# Designing an antibody Fv against a DNA ligase BRCT domain

Target, the BRCT domain of Coprothermobacter proteolyticus DNA ligase: SIEGPLKGLTFVFTGTLTSMSRGDAAKLVQSLGGKVASSVSKNVDYVVVGEDPGSKLDKAQKLGLTIIDEEAFLKMVKREHNG

Starting Fv: VH: EVQLVQSGAEVKKPGESLKISCKGSGYGDFLFNIGWVRQMPGKGLEWMGIIFAYNSDTRYSPSFQGQVTISADKSITTAYLQWSSLKASDTAMYYCARPGKRTTYDYWGQGTLVTVSS VL: DIVMTQTPLSSPVTLGQPASISCRSSQSLVDSDGYTFLSWLQQRPGQPPRLLIYDVSNRASGVPDRFSGSGAGTDFTLKISRVEAEDVGVYYCMQTLQFPYTFGGGTKVEIK

In silico complex, binder last:
């Protein structure tokens, strides 16, 4: 993985983000050293929930994964990027 | 930096109610899953349950189901552990902890000592 | 529920000598993607627990390389290559594969 503040972390996006496309969100995560997965598994560290999420949210809770909304995600990447 | 700060020590009598808190701060302001762990005097660690602060859903260890209530207030990044009627056997240190990578508990609060005596 | 069994209960060790702690789970801790959800915690006297090792063998940030983890499936080991005074405390294995999450009973490391 790329060096950066999100190195070793894997993200999944579900639902529609209001601030950017999911493609742009994925690029942002990757630029900070993180990984983006297309499906939910126990390997995922953060599930970012936008509007109208599908079945990924239920699976994430069943697996005990950390679920954050778009606002929390943006604050996380802003702090990592700025700091 | 990530910190979980718990409310202070409590001395209570059996039958009294109690609500203790765990506040995330710093980078941990975005930590919305919080687990609670009990450590009875001189004993090991016991997982009590977890709250998904995103929607306040909870999962309890069977040993603690119906014995405590875990809740959260997302707006102030605070989780709670609550008893409606304390027993002497509730005397213990209580920790909150946040899962990090691969659901591993990487961030821990300093603990809240609860003493329940007649 | 997954039962985690640790041995020994107490490990008195001469300063500078190695310590080895065993943890056995009642079922495999490997998920469908091949990851193993076993971690080790250290609790120094009077302090909260601290993460040492995750994913069986990965040291958490700031953990000295004298700590190492190994194992597979259901049998796991934490080793301290040269015990220092600051390593005194109780060590716990923990599984986070499935709810309820469970801990081993703990192993007390002390200087003799």

The site spans the target's polar Ser41–Asp45 loop, its Gly64–Thr66 loop, hydrophobic strand residues including Val49 and Ile67, and helices bearing Gln61 and Arg79. Binder residues are marked VH or VL, unmarked residues are the target's, and numbering is sequential along each chain.

All structures and binding changes are computational predictions, unconfirmed by measurement. Each step is compared with the parent, the best design so far.

## Step 1

Problem: Does the VH F30Y, K101R variant lose or gain predicted affinity?

Solution: Neither, so the parent stays. VH Tyr30 keeps Ala72 but loses Met76, while VH Arg101 preserves the lysine's hydrogen bond to the Gly8 backbone, as befits a conservative substitution.

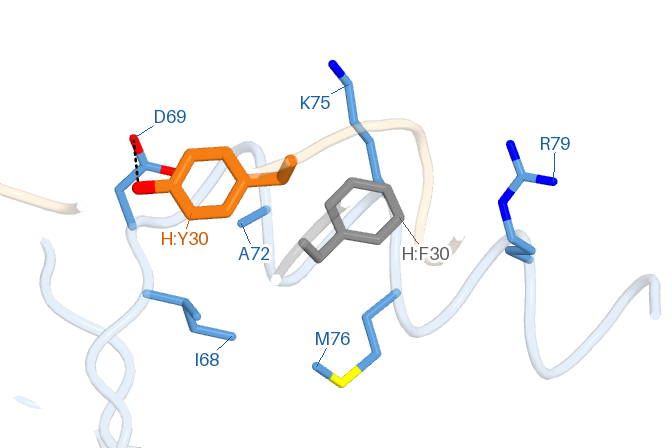
VH F30Y near Ala72 and Met76, with the old side chain gray, the new one orange and target residues blue. Only one of the repeated predictions is pictured each time, with dashes for its possible hydrogen bonds; only those that persist from model to model count as bonds in the text.

## Step 2

Problem: Is predicted binding enhanced by VH Y54R and R98N?

Solution: No, it is greatly diminished, and the variant cannot be placed reliably. VH Tyr54 lies against Val49, Leu57, Ile67 and Asp69, a mostly hydrophobic patch that probably suits arginine poorly. VH Arg98 only grazes Tyr46, though its replacement may also matter.

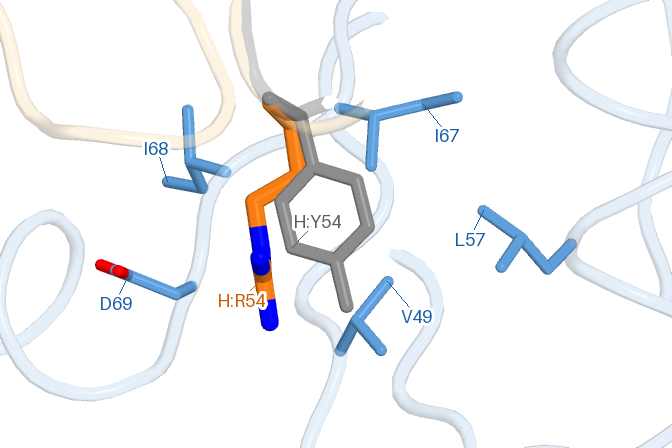
VH Y54R laid onto the parent's pose, near Val49, Leu57 and Ile67.

## Step 3

Problem: If you try VH R59S and K101H, what outcome would you anticipate?

Solution: A predicted improvement, making this the new parent. VH His101 trades the lysine's bond to Gly8 for packing and a hydrogen bond with Asp45, while VH Ser59 gives up a marginal contact with Gln61. Histidine may fit the carboxylate well, but either substitution could be responsible.

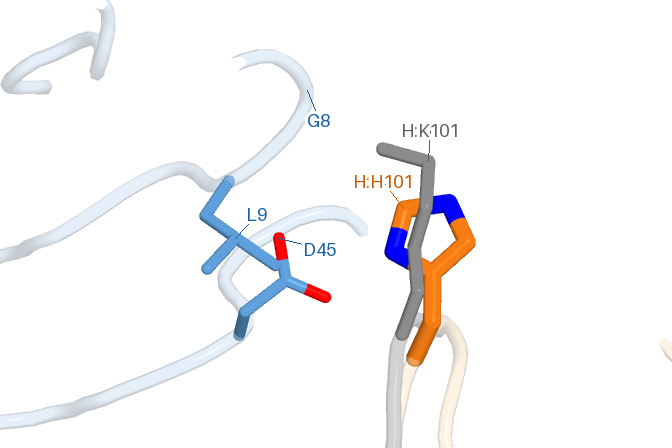
VH K101H near Gly8, Leu9 and Asp45.

## Step 4

Problem: Do VH F30L and T103D make this a weaker binder?

Solution: Yes, it is predicted to be much weaker. VH Leu30 keeps Ala72 and adds Kys75, and VH Asp103 turns packing against Lys42 into a salt bridge. Lys42 also switches hydrogen-bond partners, from VL Leu97 to VL Tyr101. These contacts do not explain the drop.

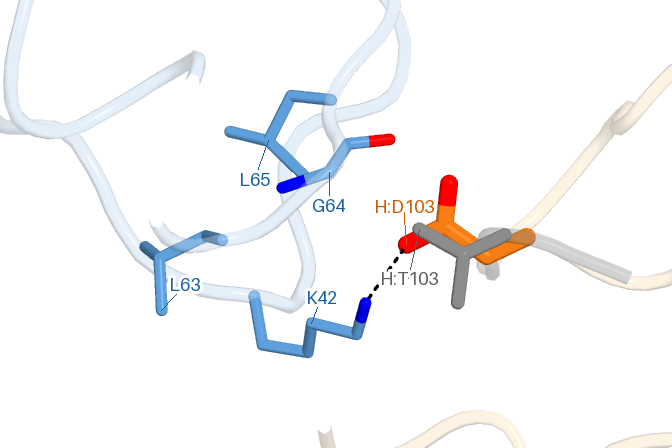
VH T103D near Lys42 and Gly64.

## Step 5

Problem: Would VH D57S with VL Y35R be a stronger or a weaker candidate?

Solution: Weaker, by prediction. VH Ser57 loses the aspartate's hydrogen bond to Gln61, and VL Arg35 only brushes Lys42 and Asn43, whereas tyrosine rests against Asn43. Serine may be too short, and arginine may be unwelcome beside a lysine.

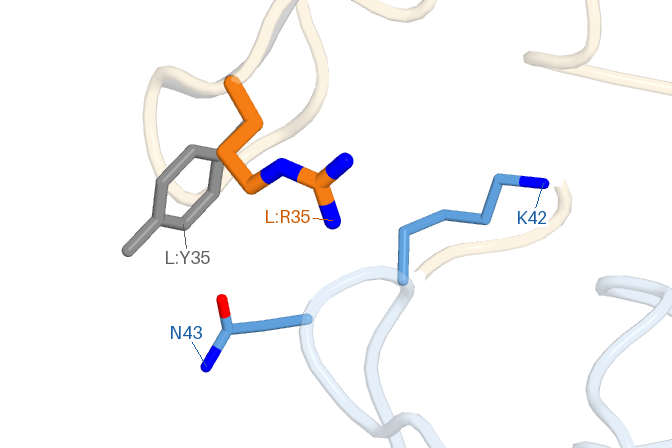
VL Y35R near Lys42 and Asn43.

## Step 6

Problem: Could you tell me whether VH F52K with Y54F loses or gains affinity?

Solution: It loses predicted affinity heavily, and no dependable complex emerges. VH Phe52 covers Gln61, Gly64 and Ile67, where burying a lysine's charge is probably costly. VH Phe54 removes only a hydroxyl, but the effects are not separated.

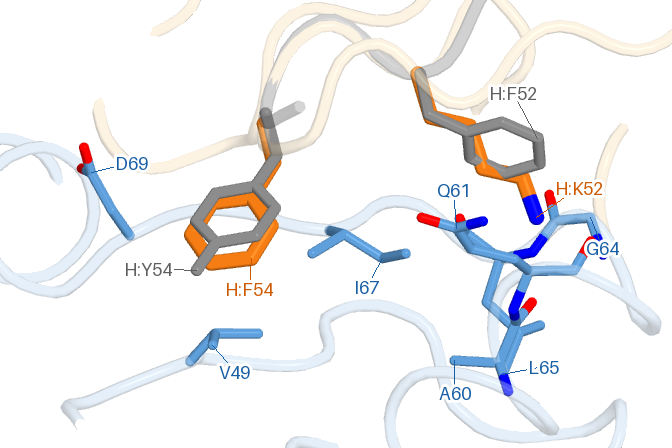
VH F52K and Y54F laid onto the parent's pose, near Val49, Gln61, Gly64 and Ile67.

## Step 7

Problem: Is modelled binding enhanced by VH F30E with VL Y35K?

Solution: No, diminished. VH Glu30 keeps Ala72 and forms salt bridges with Lys75 and Arg79, but VL Lys35 scarcely reaches Asn43. Hydrogen bonds from VH His101 to Asp45 and VH Arg102 to Asn43 also disappear, perhaps outweighing the new charge pairs.

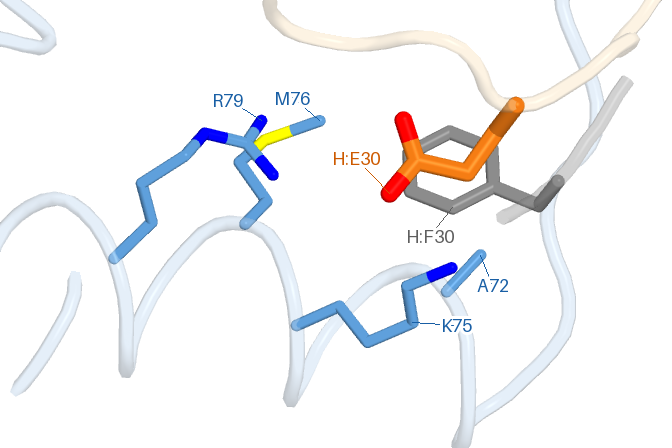
VH F30E near Ala72, Lys75 and Arg79.

## Step 8

Problem: What would you anticipate from VH N33Q and H101R?

Solution: A steep predicted decline, with no trustworthy binding pose. In the parent, VH Asn33 hydrogen-bonds to the Leu65 backbone and VH His101 to Asp45. Such bonds depend on precise spacing, which longer side chains may upset.

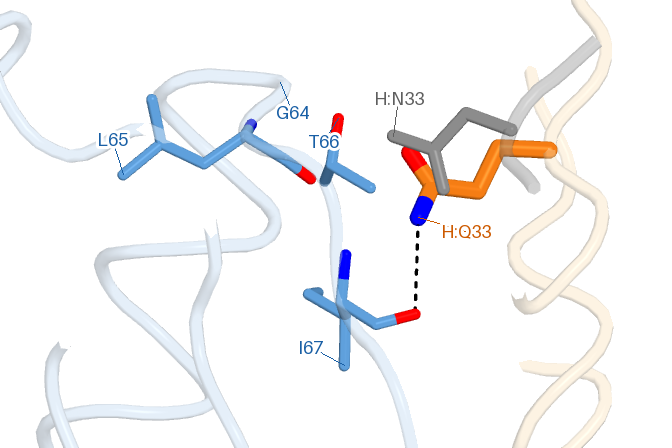
VH N33Q near Gly64, Leu65, Thr66 and Ile67.

## Step 9

Problem: Might VH N55W with VL Y35G make a weaker binder?

Solution: Yes, far weaker by prediction, and its placement is uncertain. Tryptophan puts a bulky ring where VH Asn55 hydrogen-bonds to Gln61, and glycine removes the VL Tyr35 ring from Asn43. Crowding, lost packing or both could be the cause.

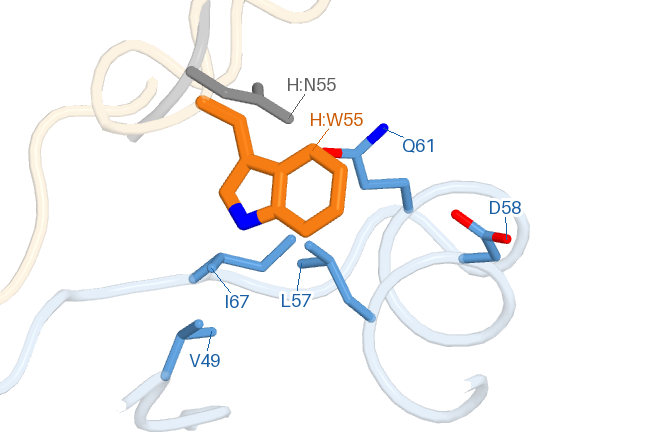
VH N55W laid onto the parent's pose, near Leu57, Asp58 and Gln61.

## Step 10

Problem: Would VH Y54F with T103P be a stronger or a weaker candidate?

Solution: Much weaker, the prediction suggests, with no reliable complex to inspect. VH Tyr54 loses its hydroxyl at the hydrophobic patch, and proline replaces VH Thr103, which leans on Lys42. Proline's rigid backbone may distort CDR-H3.

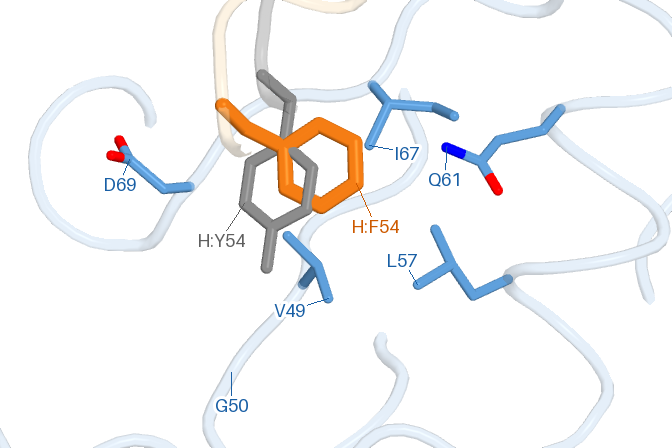
VH Y54F near Val49, Leu57 and Ile67.

## Step 11

Problem: Does the VH F32G, R102G variant lose or gain predicted affinity?

Solution: It gains greatly and becomes the parent. VH Gly32 gives up the ring's packing on Thr66 and Ile68, and VH Gly102 exchanges arginine's hydrogen bond to Asn43 for a backbone bond to Asp45.

The pose shifts: VH Phe30 reaches Tyr46 and Ile68, and VH Tyr27 meets Glu80. Hydrogen bonds from VH Asn55 to Gln61, VH His101 to Asp45 and VL Thr96 to Lys42 are lost. Removing bulk plausibly lets the Fv seat better, though neither glycine can be credited alone.

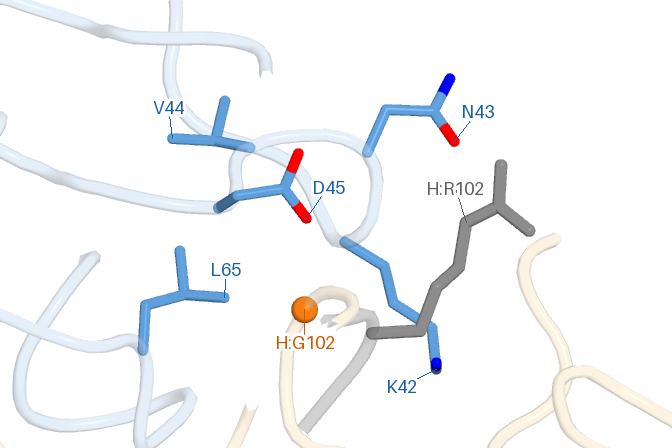
VH R102G near Asn43 and Asp45.

## Step 12

Problem: Is predicted binding enhanced by VH G28D and D29F?

Solution: No, sharply diminished. VH Phe29 contacts Met76 but forfeits the salt bridge to Arg79, which VH Asp28, like the glycine, hardly reaches. VH Tyr27 also leaves Glu80, and VH Arg98 loses its hydrogen bond to Tyr46. The acid's exact position seems to matter.

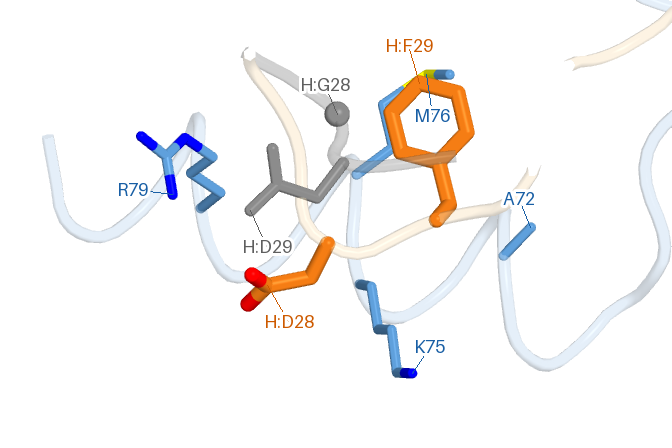
VH G28D and D29F near Met76 and Arg79.

## Step 13

Problem: If you try VH Y54H with VL Y35I, what would you expect?

Solution: A large predicted decline. VH His54 keeps Leu57, Ile67 and the tyrosine's hydrogen bond to Gln61, but loses Val49. VL Ile35 keeps Asn43 but loses Ser41 and Lys42. Despite new hydrogen bonds elsewhere, salt bridges from VL Asp33 to Lys59 and VL Asp55 to Lys42 break. The smaller side chains may cover too little surface.

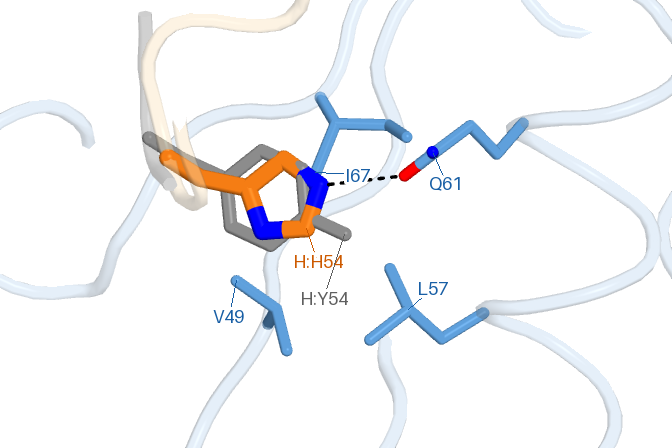
VH Y54H near Val49, Leu57, Gln61 and Ile67.

## Step 14

Problem: Do VH A53T and Y54F make this a weaker binder?

Solution: Not weaker, just equivalent in prediction, so the parent stays. VH Thr53, like alanine, makes no lasting contact. VH Phe54 loses the Gln61 bond but holds Val49, Leu57 and Ile67, suggesting that in this pose the ring matters more than the hydroxyl.

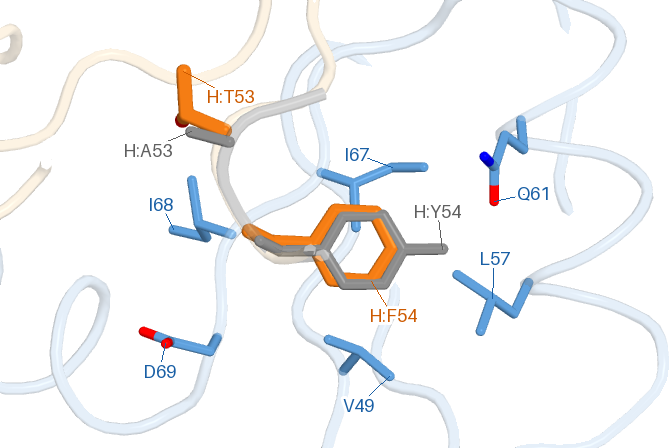
VH A53T and Y54F near Val49, Leu57, Gln61 and Ile67.

## Step 15

Problem: Would VH G26E with T103L be a stronger or a weaker candidate?

Solution: Weaker, as modelled. VH Glu26 stays peripheral, skimming Tyr46 instead of Arg79. VH Leu103 trades Gly64 for Lys42, Leu63 and Leu65, while VH Gly102 loses its backbone bond to Asp45. The larger side chain may displace the loop.

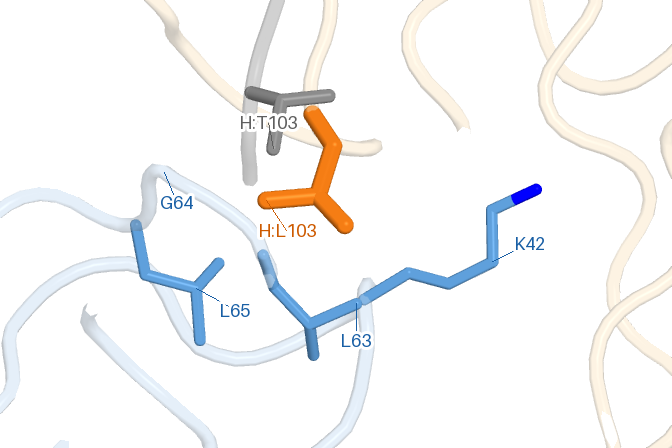
VH T103L near Lys42, Leu63 and Leu65.

## Step 16

Problem: Does VH N33M with F52I lose or gain predicted affinity?

Solution: It loses a great deal, and no convincing pose is found. Methionine cannot reproduce the hydrogen bonds from VH Asn33 to the backbone of Gly64, Leu65 and Ile67, and isoleucine lacks the flat face that VH Phe52 presents to Gln61, Gly64 and Ile67. Either loss could account for the result.

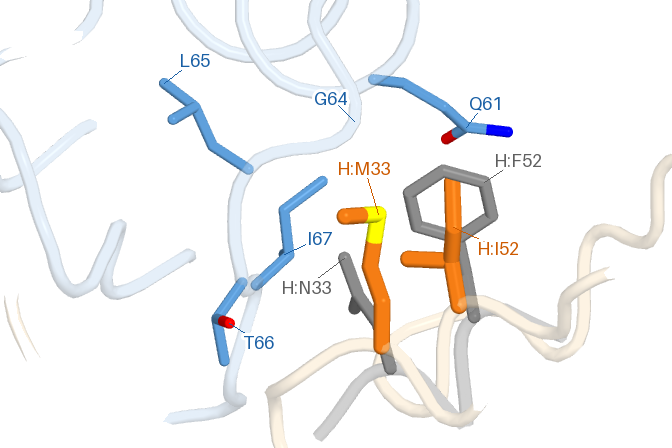
VH N33M and F52I laid onto the parent's pose, near Gln61, Gly64, Leu65 and Ile67.

## The best design and what the target wants

The best design carries VH R59S and K101H from step 3, and VH F32G and R102G from step 11. It is predicted to bind far better than the start, with moderate confidence in its interface.

Final Fv: VH: EVQLVQSGAEVKKPGESLKISCKGSGYGDFLGNIGWVRQMPGKGLEWMGIIFAYNSDTSYSPSFQGQVTISADKSITTAYLQWSSLKASDTAMYYCARPGHGTTYDYWGQGTLVTVSS VL: DIVMTQTPLSSPVTLGQPASISCRSSQSLVDSDGYTFLSWLQQRPGQPPRLLIYDVSNRASGVPDRFSGSGAGTDFTLKISRVEAEDVGVYYCMQTLQFPYTFGGGTKVEIK

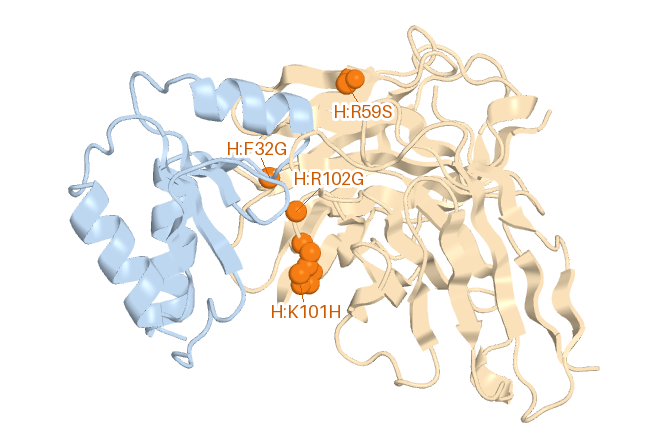
The final complex, with the target pale blue, the binder pale orange and side chains that differ from the start as orange spheres.

The predictions favor a short amide at VH Asn33 to bond with the target's backbone, surrounded by aromatic rings: VH Phe52 over Gly64, tyrosine or phenylalanine at VH 54 against Val49, Leu57 and Ile67, and VH Phe30 against Tyr46, Ile68, Ala72 and Met76. At the edges they favor VL Tyr35 along Ser41–Asn43, VH Asp57 beside Gln61, and acids facing bases: VH Asp29 with Arg79, VL Asp33 with Lys59 and VL Asp55 with Lys42. Glycines at VH 32 and 102 are favored as a pair.

Because substitutions come in pairs, what to avoid is less certain. The predictions argue against lengthening VH Asn33, moving the acid from VH 29, replacing VH Thr103, or putting charged or smaller nonaromatic side chains in place of those rings. An added salt bridge alone does not ensure better predicted binding.